The target was a PPPDE domain-containing protein from Dothideomycetes.

Target sequence: MSQNGNYFAVYVAVFEHKGGIFPGLSREFMRHSSIVVHVGDAAFDTYHVRGTPGIGLTYIYERYPRDPRSNTTSLLKMDFVAWVLKERYGELQQLAGGVVIQKNFQWNCQNWVRELLNAMVARGLITAGERDAAIARQQEAVCLAFTSESPNTAALHG

Starting minibinder sequence: SAAEAKIRQLREQYQILRQWVENFRKAGVPKASVEEFRRLAKALFRELVKDNTDPAVQRVAAQILQQVDDLFDAYQ

Structure prediction before any mutation:
Amino acid sequence: MSQNGNYFAVYVAVFEHKGGIFPGLSREFMRHSSIVVHVGDAAFDTYHVRGTPGIGLTYIYERYPRDPRSNTTSLLKMDFVAWVLKERYGELQQLAGGVVIQKNFQWNCQNWVRELLNAMVARGLITAGERDAAIARQQEAVCLAFTSESPNTAALHG
Amino acid sequence: SAAEAKIRQLREQYQILRQWVENFRKAGVPKASVEEFRRLAKALFRELVKDNTDPAVQRVAAQILQQVDDLFDAYQ
């Protein structure tokens, strides 16, 4: 049953890498991930860090209005995480802007997403079970061996 | 100690870089593209120690920066 006005749906999204500076790194490591919030009928806020995977000096935190199912990305999956109260959405935004960008070769945008999910649990915006499921779905998407020609399987929750 | 932990971090990051360079070699990445990565990797190591005043940490960082140059110099 859809919630009519009190909640925003939160999703985790994973995208295919379309090539880049570091061919030969694992495909799994190069795949991009973001947190997406469905804030209106056709309105979405996408949160991520953008940069060269593994080089934290290049990462920039961004929030921008985009439906990840658009033709501007190589979306592999978008999976539901949780309902977040609309009145607490400002707290989610503060947490996203506060995730520390790590300076090491193993850290990428996928880590950023997991660290945001952890912070949301600590703030009580989502449950530990919701975070654990979202991380598992992110990992599944990161490890996809390229399914059929239509990899976007996201369905809006509600 | 804090210095020992930092040195361990630096050495671990170097081993990861070695693996990345080996992966580049296996994938046939052009040398010009690998050279750009050299500059970025060195910048990362410098950033990791820029505010660290411990002489042992600084000595290891300098050794690693030289090892990075040696690693990329050997790339064919």

All structures and changes in binding described here were computed, and none was measured.

## Trial 1: Gln13→Arg + Glu36→Asp

Binder Gln13 lay in helix 1 and Glu36 in helix 2. Neither had known partners, since the starting design could not be placed reliably on the target. With both mutations, predicted affinity was lower. The variant's placement was just as uncertain, so no contact could explain the difference, and the starting design remained the baseline.

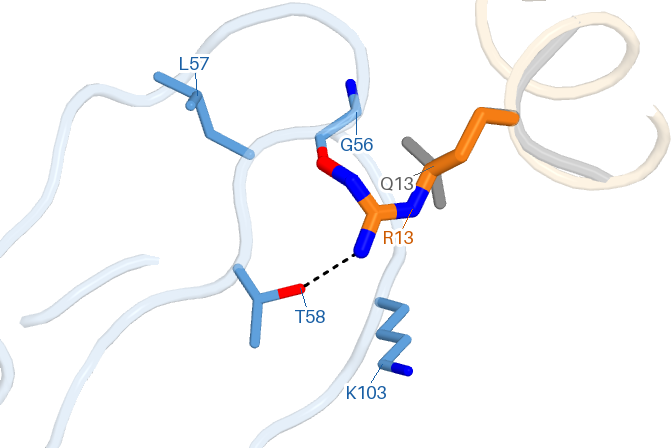
Gln13→Arg near target Gly56, Leu57, Thr58 and Lys103, with the old binder laid onto the new pose; old side chains are gray, new ones orange and target residues blue. These views use one predicted model apiece and draw its polar contacts as dashes; a bond that most other predictions lack is treated as absent in the text.

## Trial 2: Phe24→Ala + Leu44→His + Ala56→Glu

These mutations fell one in each of the binder's three helices, again at positions without established contacts. The variant came out behind in the prediction and was dropped. It still lacked a dependable binding mode. Giving up two large hydrophobic side chains may have hurt, but the individual effects could not be separated.

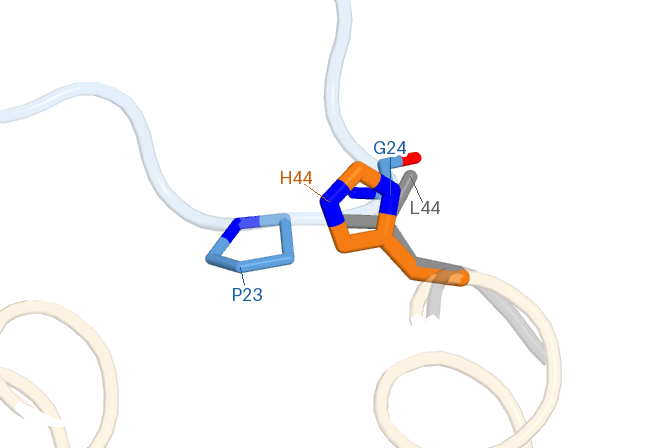
Leu44→His near target Pro23 and Gly24, with the old binder laid onto the new pose.

## Trial 3: Trp20→His + Ser33→Thr + Phe37→Tyr

Binder Trp20 in helix 1, and Ser33 and Phe37 in helix 2, had no assignable partners. Predicted affinity was far higher after these mutations, and the variant became the baseline.

A defined interface now appeared. His20 lay against target Leu25 and Phe105 and hydrogen-bonded to the Phe105 backbone. Tyr37 rested on target Thr52 and Ile55, while Thr33 grazed target Ile21. A compact, polar ring plausibly suited a site that mixed hydrophobic side chains with exposed loop backbone, although no mutation could be credited alone.

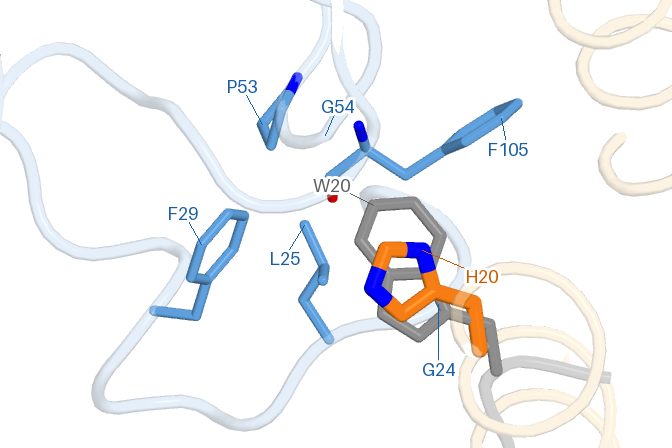
Trp20→His with target Gly24, Leu25, Phe29, Pro53, Gly54 and Phe105.

## Trial 4: Asn23→His

Binder Asn23, about a turn beyond His20 in helix 1, only brushed target Gly24. The histidine variant was superior by the score and was carried forward. His23 settled against target Leu25, probably because a flat ring offered the leucine more surface than a small amide had. The gain came even though binder Lys50 now lay near the like-charged target Lys103.

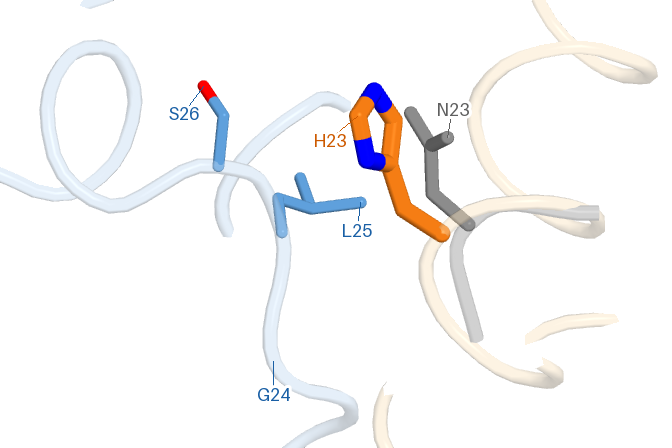
Asn23→His with target Gly24, Leu25 and Ser26.

## Trial 5: His20→Met

Binder His20 touched target Leu25 and Phe105 and held a hydrogen bond to the Phe105 backbone. Methionine came out far behind in the prediction, so histidine stayed. The variant could no longer be docked with confidence. Methionine can cover hydrophobic surface, but it is flexible and a poor hydrogen-bond partner, which suggested that the polar ring had helped fix the binder's position.

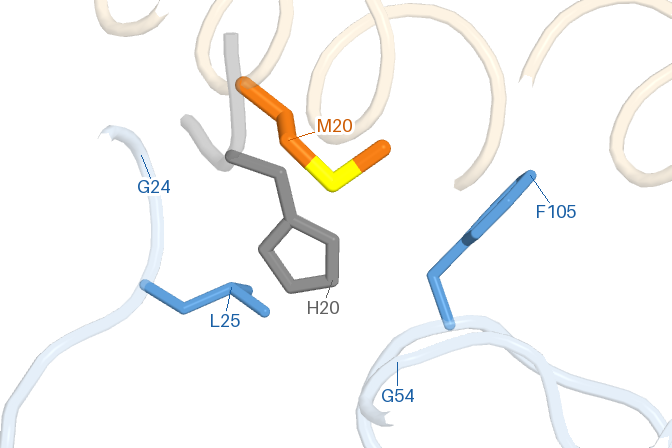
His20→Met with target Gly24, Leu25, Gly54 and Phe105.

## Trial 6: Gln13→His + Phe24→Val + Leu44→Val

Binder Gln13 contacted target Asn104 and Phe105, with a hydrogen bond to the latter's backbone. Phe24 covered target Pro23, Gly24 and Leu25, and Leu44 reached target Ile55, Leu57 and the loop from Lys103 to Phe105.

Predicted affinity was far lower, and the set was discarded. No reliable pose remained. Valine is short and favors helices less than leucine does, so lost reach or weakened helices were possible causes, as was disruption of the Gln13 hydrogen bond.

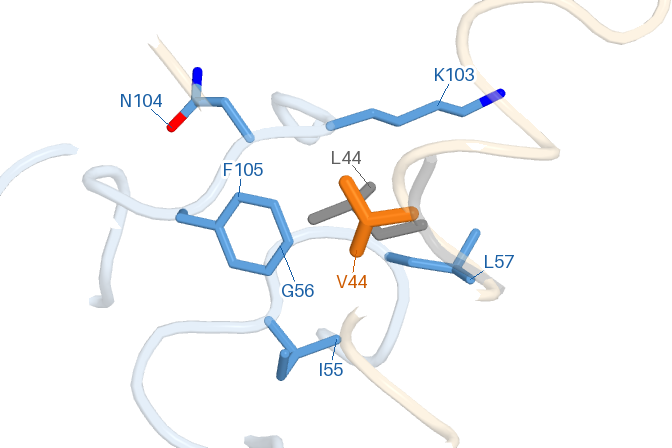
Leu44→Val, laid onto the earlier pose, with target Ile55 to Leu57 and Lys103 to Phe105.

## Trial 7: Phe24→Leu + Gln76→Asn

Binder Phe24 lay across the target loop at Pro23, Gly24 and Leu25, whereas Gln76, at the C-terminus, had no lasting partner. This pair came out ahead in the prediction and entered the baseline.

Leu24 kept target Gly24 and Leu25 but not Pro23, and His20 gained a contact with target Phe29. Asn76 stayed off the interface. A smaller hydrophobic residue may have let helix 1 sit more snugly, though Leu24 was not tested alone.

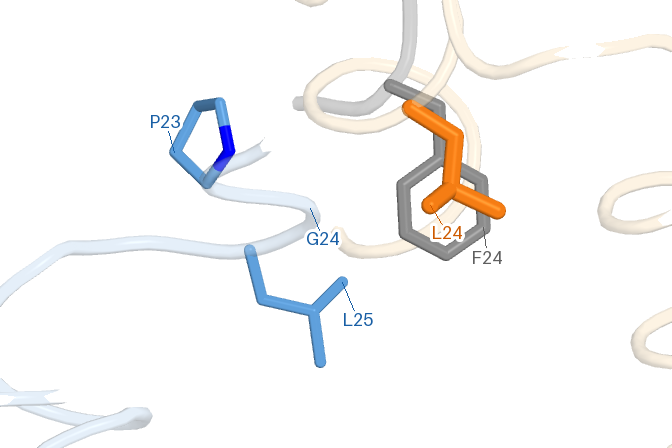
Phe24→Leu with target Pro23, Gly24 and Leu25.

## Trial 8: His20→Leu

Binder His20 now leaned on target Leu25 and Phe29 while keeping its hydrogen bond to the target's Phe105 backbone. Leucine was far inferior by the score and was not kept. As with methionine, the binding mode became uncertain. Taken together, the two results implied that hydrophobic bulk was insufficient here and that histidine's shape or hydrogen bonding mattered.

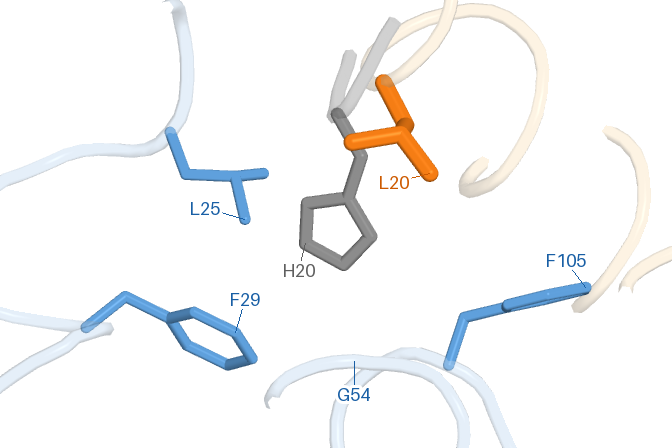
His20→Leu with target Leu25, Phe29, Gly54 and Phe105.

## Trial 9: Leu17→Asp + Leu24→Tyr

In binder helix 1, Leu17 touched target Phe105, and Leu24 touched target Gly24 and Leu25. The prediction put this variant far behind, leaving the baseline unchanged. Its position on the target was unresolved. Aspartate would have put a charge beside a nonpolar ring, where shedding water is costly, and tyrosine may have crowded the loop. Either could have been responsible.

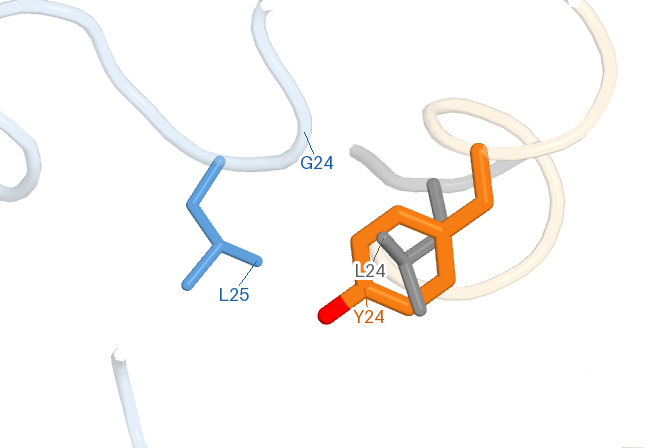
Leu24→Tyr, laid onto the earlier pose, with target Gly24 and Leu25.

## Trial 10: Leu24→Lys + Tyr37→Arg + Leu48→Asn

Binder Leu24 met target Gly24 and Leu25. Tyr37 lay over target Thr52 and Ile55 and by now hydrogen-bonded to the target's Pro53 backbone, while Leu48 made glancing contact with target Lys103.

Predicted affinity was far lower, and both leucines and the tyrosine were retained. The model found no trustworthy arrangement. Two flexible, positively charged side chains were probably a poor match for these uncharged patches, and Asn48 may have contributed too.

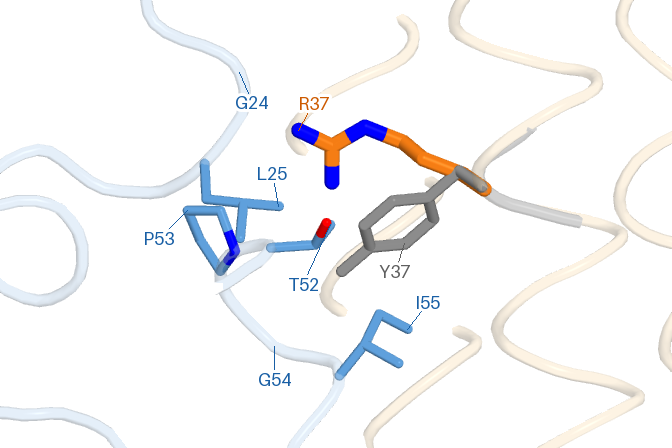
Tyr37→Arg, laid onto the earlier pose, with target Gly24, Leu25 and Thr52 to Ile55.

## Trial 11: Gln13→Arg

Binder Gln13 sat against target Asn104 and Phe105, hydrogen-bonding to the Phe105 backbone and also to target Gln106. Arginine, tried alone this time, was far inferior by the score, and glutamine stayed. The complex lost its defined geometry. Glutamine's amide can both donate and accept hydrogen bonds, whereas the longer, charged arginine only donates, so it probably could not reproduce the fit to this loop.

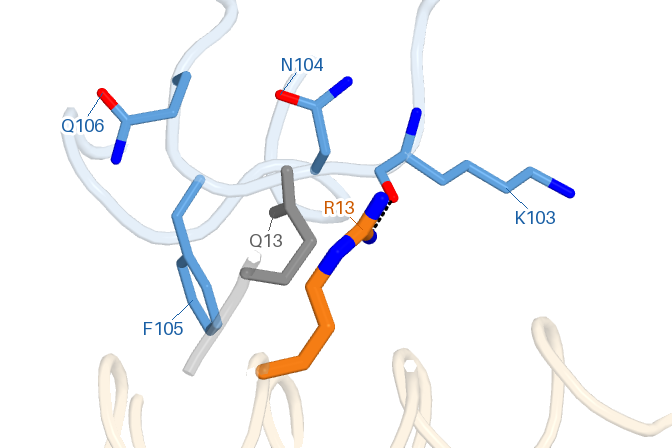
Gln13→Arg with target Lys103, Asn104, Phe105 and Gln106.

## Trial 12: Glu47→Asp

Binder Glu47, in helix 2, rested against target Lys103. Shortening it by one methylene group left predicted affinity far lower, and the mutation was rejected.

Asp47 nevertheless formed a salt bridge with target Lys103 and touched target Leu57, so the contacts did not explain the loss. Aspartate's weaker preference for helices was one possibility. A new salt bridge evidently did not guarantee a better prediction.

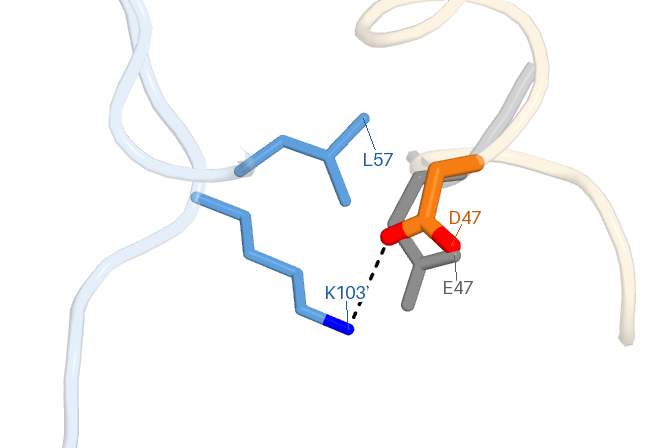
Glu47→Asp with target Leu57 and Lys103.

## Trial 13: Val29→Ile + Tyr37→Ala + Leu44→Arg + Leu48→Ile

Binder Val29, in a loop, and Leu48 just skimmed target Gly24 and Lys103, respectively. Tyr37 engaged target Thr52, Pro53 and Ile55, and Leu44 spanned target Ile55, Leu57 and Lys103 to Phe105.

The combination came out far behind in the prediction and was set aside. It could not be positioned reliably. Alanine removed a ring and a hydrogen bond, while arginine brought positive charge to a partly hydrophobic site next to target Lys103. These seemed likelier causes than the two conservative mutations.

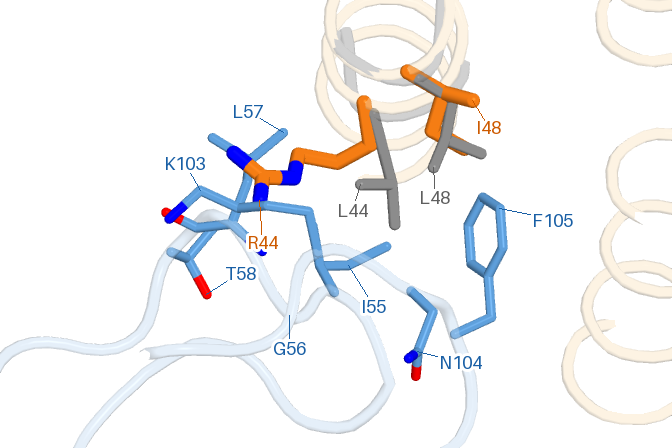
Leu44→Arg + Leu48→Ile, laid onto the earlier pose, with target Ile55 to Thr58 and Lys103 to Phe105.

## Trial 14: His23→Leu + Tyr37→Pro

Binder His23 contacted target Leu25 and Ser26, and Tyr37 covered target Thr52 and Ile55 while bonding to the Pro53 backbone. By the score, the pair was far inferior, and the baseline stood. No convincing pose emerged. Proline lacks the backbone NH that a helix needs, so it may have distorted helix 2 as well as removing the tyrosine's contacts. The effect of Leu23 could not be judged separately.

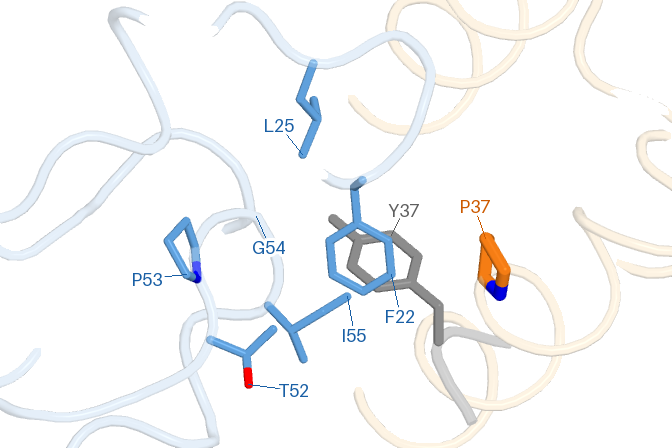
Tyr37→Pro with target Phe22, Leu25 and Thr52 to Ile55.

## Trial 15: Leu17→Met + Leu40→Ile + Ala41→Tyr + Glu47→Ala

Binder Leu17 and Ala41 both touched target Phe105, from different helices. Leu40 met target Thr52, Ile55 and Thr58, and Glu47 lay beside target Lys103.

Predicted affinity was far lower, so none of these was adopted. The binder's placement became doubtful. Where a methyl group already reached Phe105, a tyrosine probably had too little room, although the altered leucines and the lost negative charge could also have mattered.

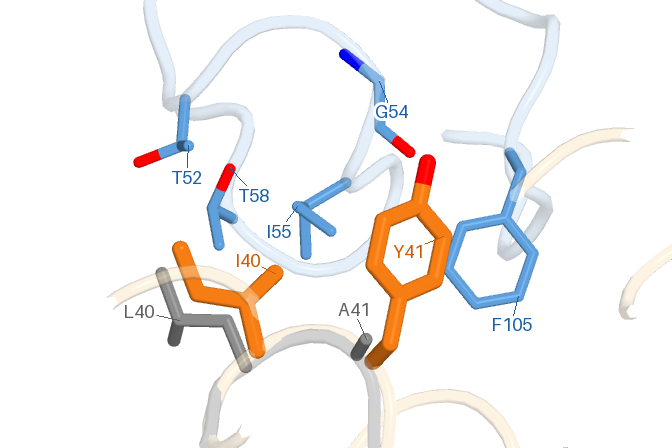
Leu40→Ile + Ala41→Tyr, laid onto the earlier pose, with target Thr52, Gly54, Ile55, Thr58 and Phe105.

## Trial 16: Asp54→Asn + Ala61→Phe + Gln63→Glu + Ile64→Val

Binder Asp54 sat in a loop and the other three residues in helix 3, none in consistent contact with the target. The variant came out ahead in the prediction and became the baseline. The new residues made no regular target contacts either, leaving the gain unexplained by the interface. An indirect effect on how helix 3 supported the other two helices was conceivable.

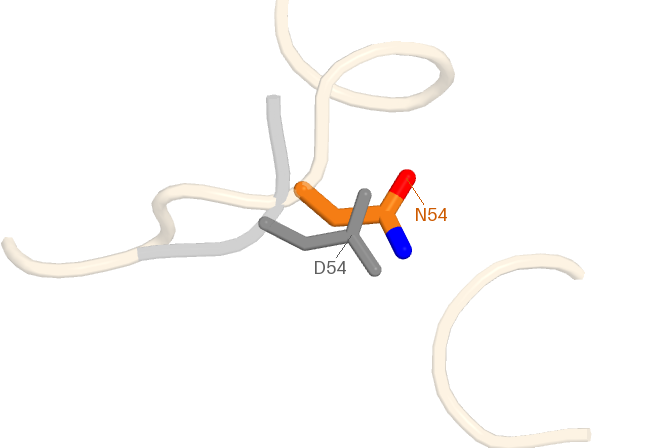
Asp54→Asn, with no target residue close enough to be drawn.

## Trial 17: Ile16→Met + Leu40→Met + Ala41→Asp + Glu47→Tyr

Binder Ile16 touched target Phe105 and Gln106, Leu40 touched target Thr52, Ile55 and Thr58, and Ala41 adjoined target Phe105. Glu47 now formed a salt bridge with target Lys103.

This variant was far inferior by the score and was discarded. It had no well-defined binding mode. Aspartate would have pressed a charge against Phe105, tyrosine could not keep the salt bridge, and the methionines added flexibility. Any of these might have contributed.

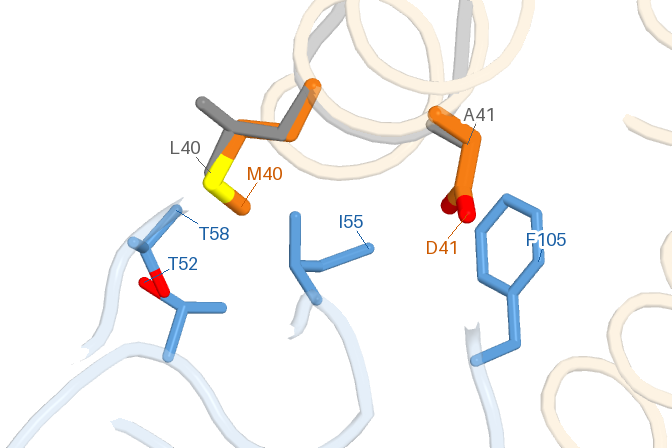
Leu40→Met + Ala41→Asp, laid onto the earlier pose, with target Thr52, Ile55, Thr58 and Phe105.

## The final design and the target's preferences

The best design came from trial 16 and carried the mutations of trials 3, 4, 7 and 16. Its predicted affinity was far higher than that of the starting design, and its interface was modelled with confidence.

Final sequence: SAAEAKIRQLREQYQILRQHVEHLRKAGVPKATVEEYRRLAKALFRELVKDNTNPAVQRVFAEVLQQVDDLFDAYN

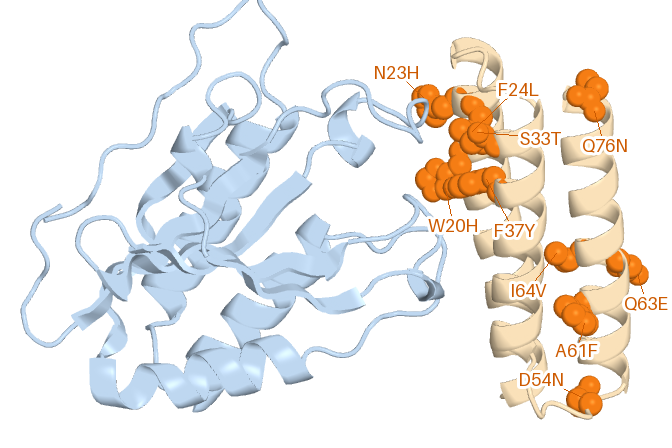
The final complex, with the target pale blue, the binder pale orange and side chains that differ from the start as orange spheres.

The predictions favored a binder that surrounded target Phe105 with hydrophobic side chains from two helices: Ile16, Leu17, Ala41, Leu44 and Phe45. Binder Gln13 and His20 added hydrogen bonds to that residue's backbone, and single mutations gave the clearest support for an amide at 13 and a small polar ring at 20.

Along the target loop from Phe22 to Ser26, the predictions preferred binder His23 and a medium-sized hydrophobic residue at 24, where leucine also made a backbone-to-backbone hydrogen bond with target Gly24. Binder Ala27 and Thr33 supplied small contacts nearby. Target Thr52 to Thr58 was best served by binder Tyr37, with its ring and its bond to the Pro53 backbone, alongside Leu40 and Leu44. Opposite target Lys103, glutamate was favored at binder position 47.

The predictions argued most directly against Arg13, Met20, Leu20 and Asp47 in the binder. On the weaker evidence of combined mutations, they also disfavored charge at 17, 24, 37, 41 or 44, bulk at 41, shortening Leu44, and replacing Tyr37 with alanine or proline.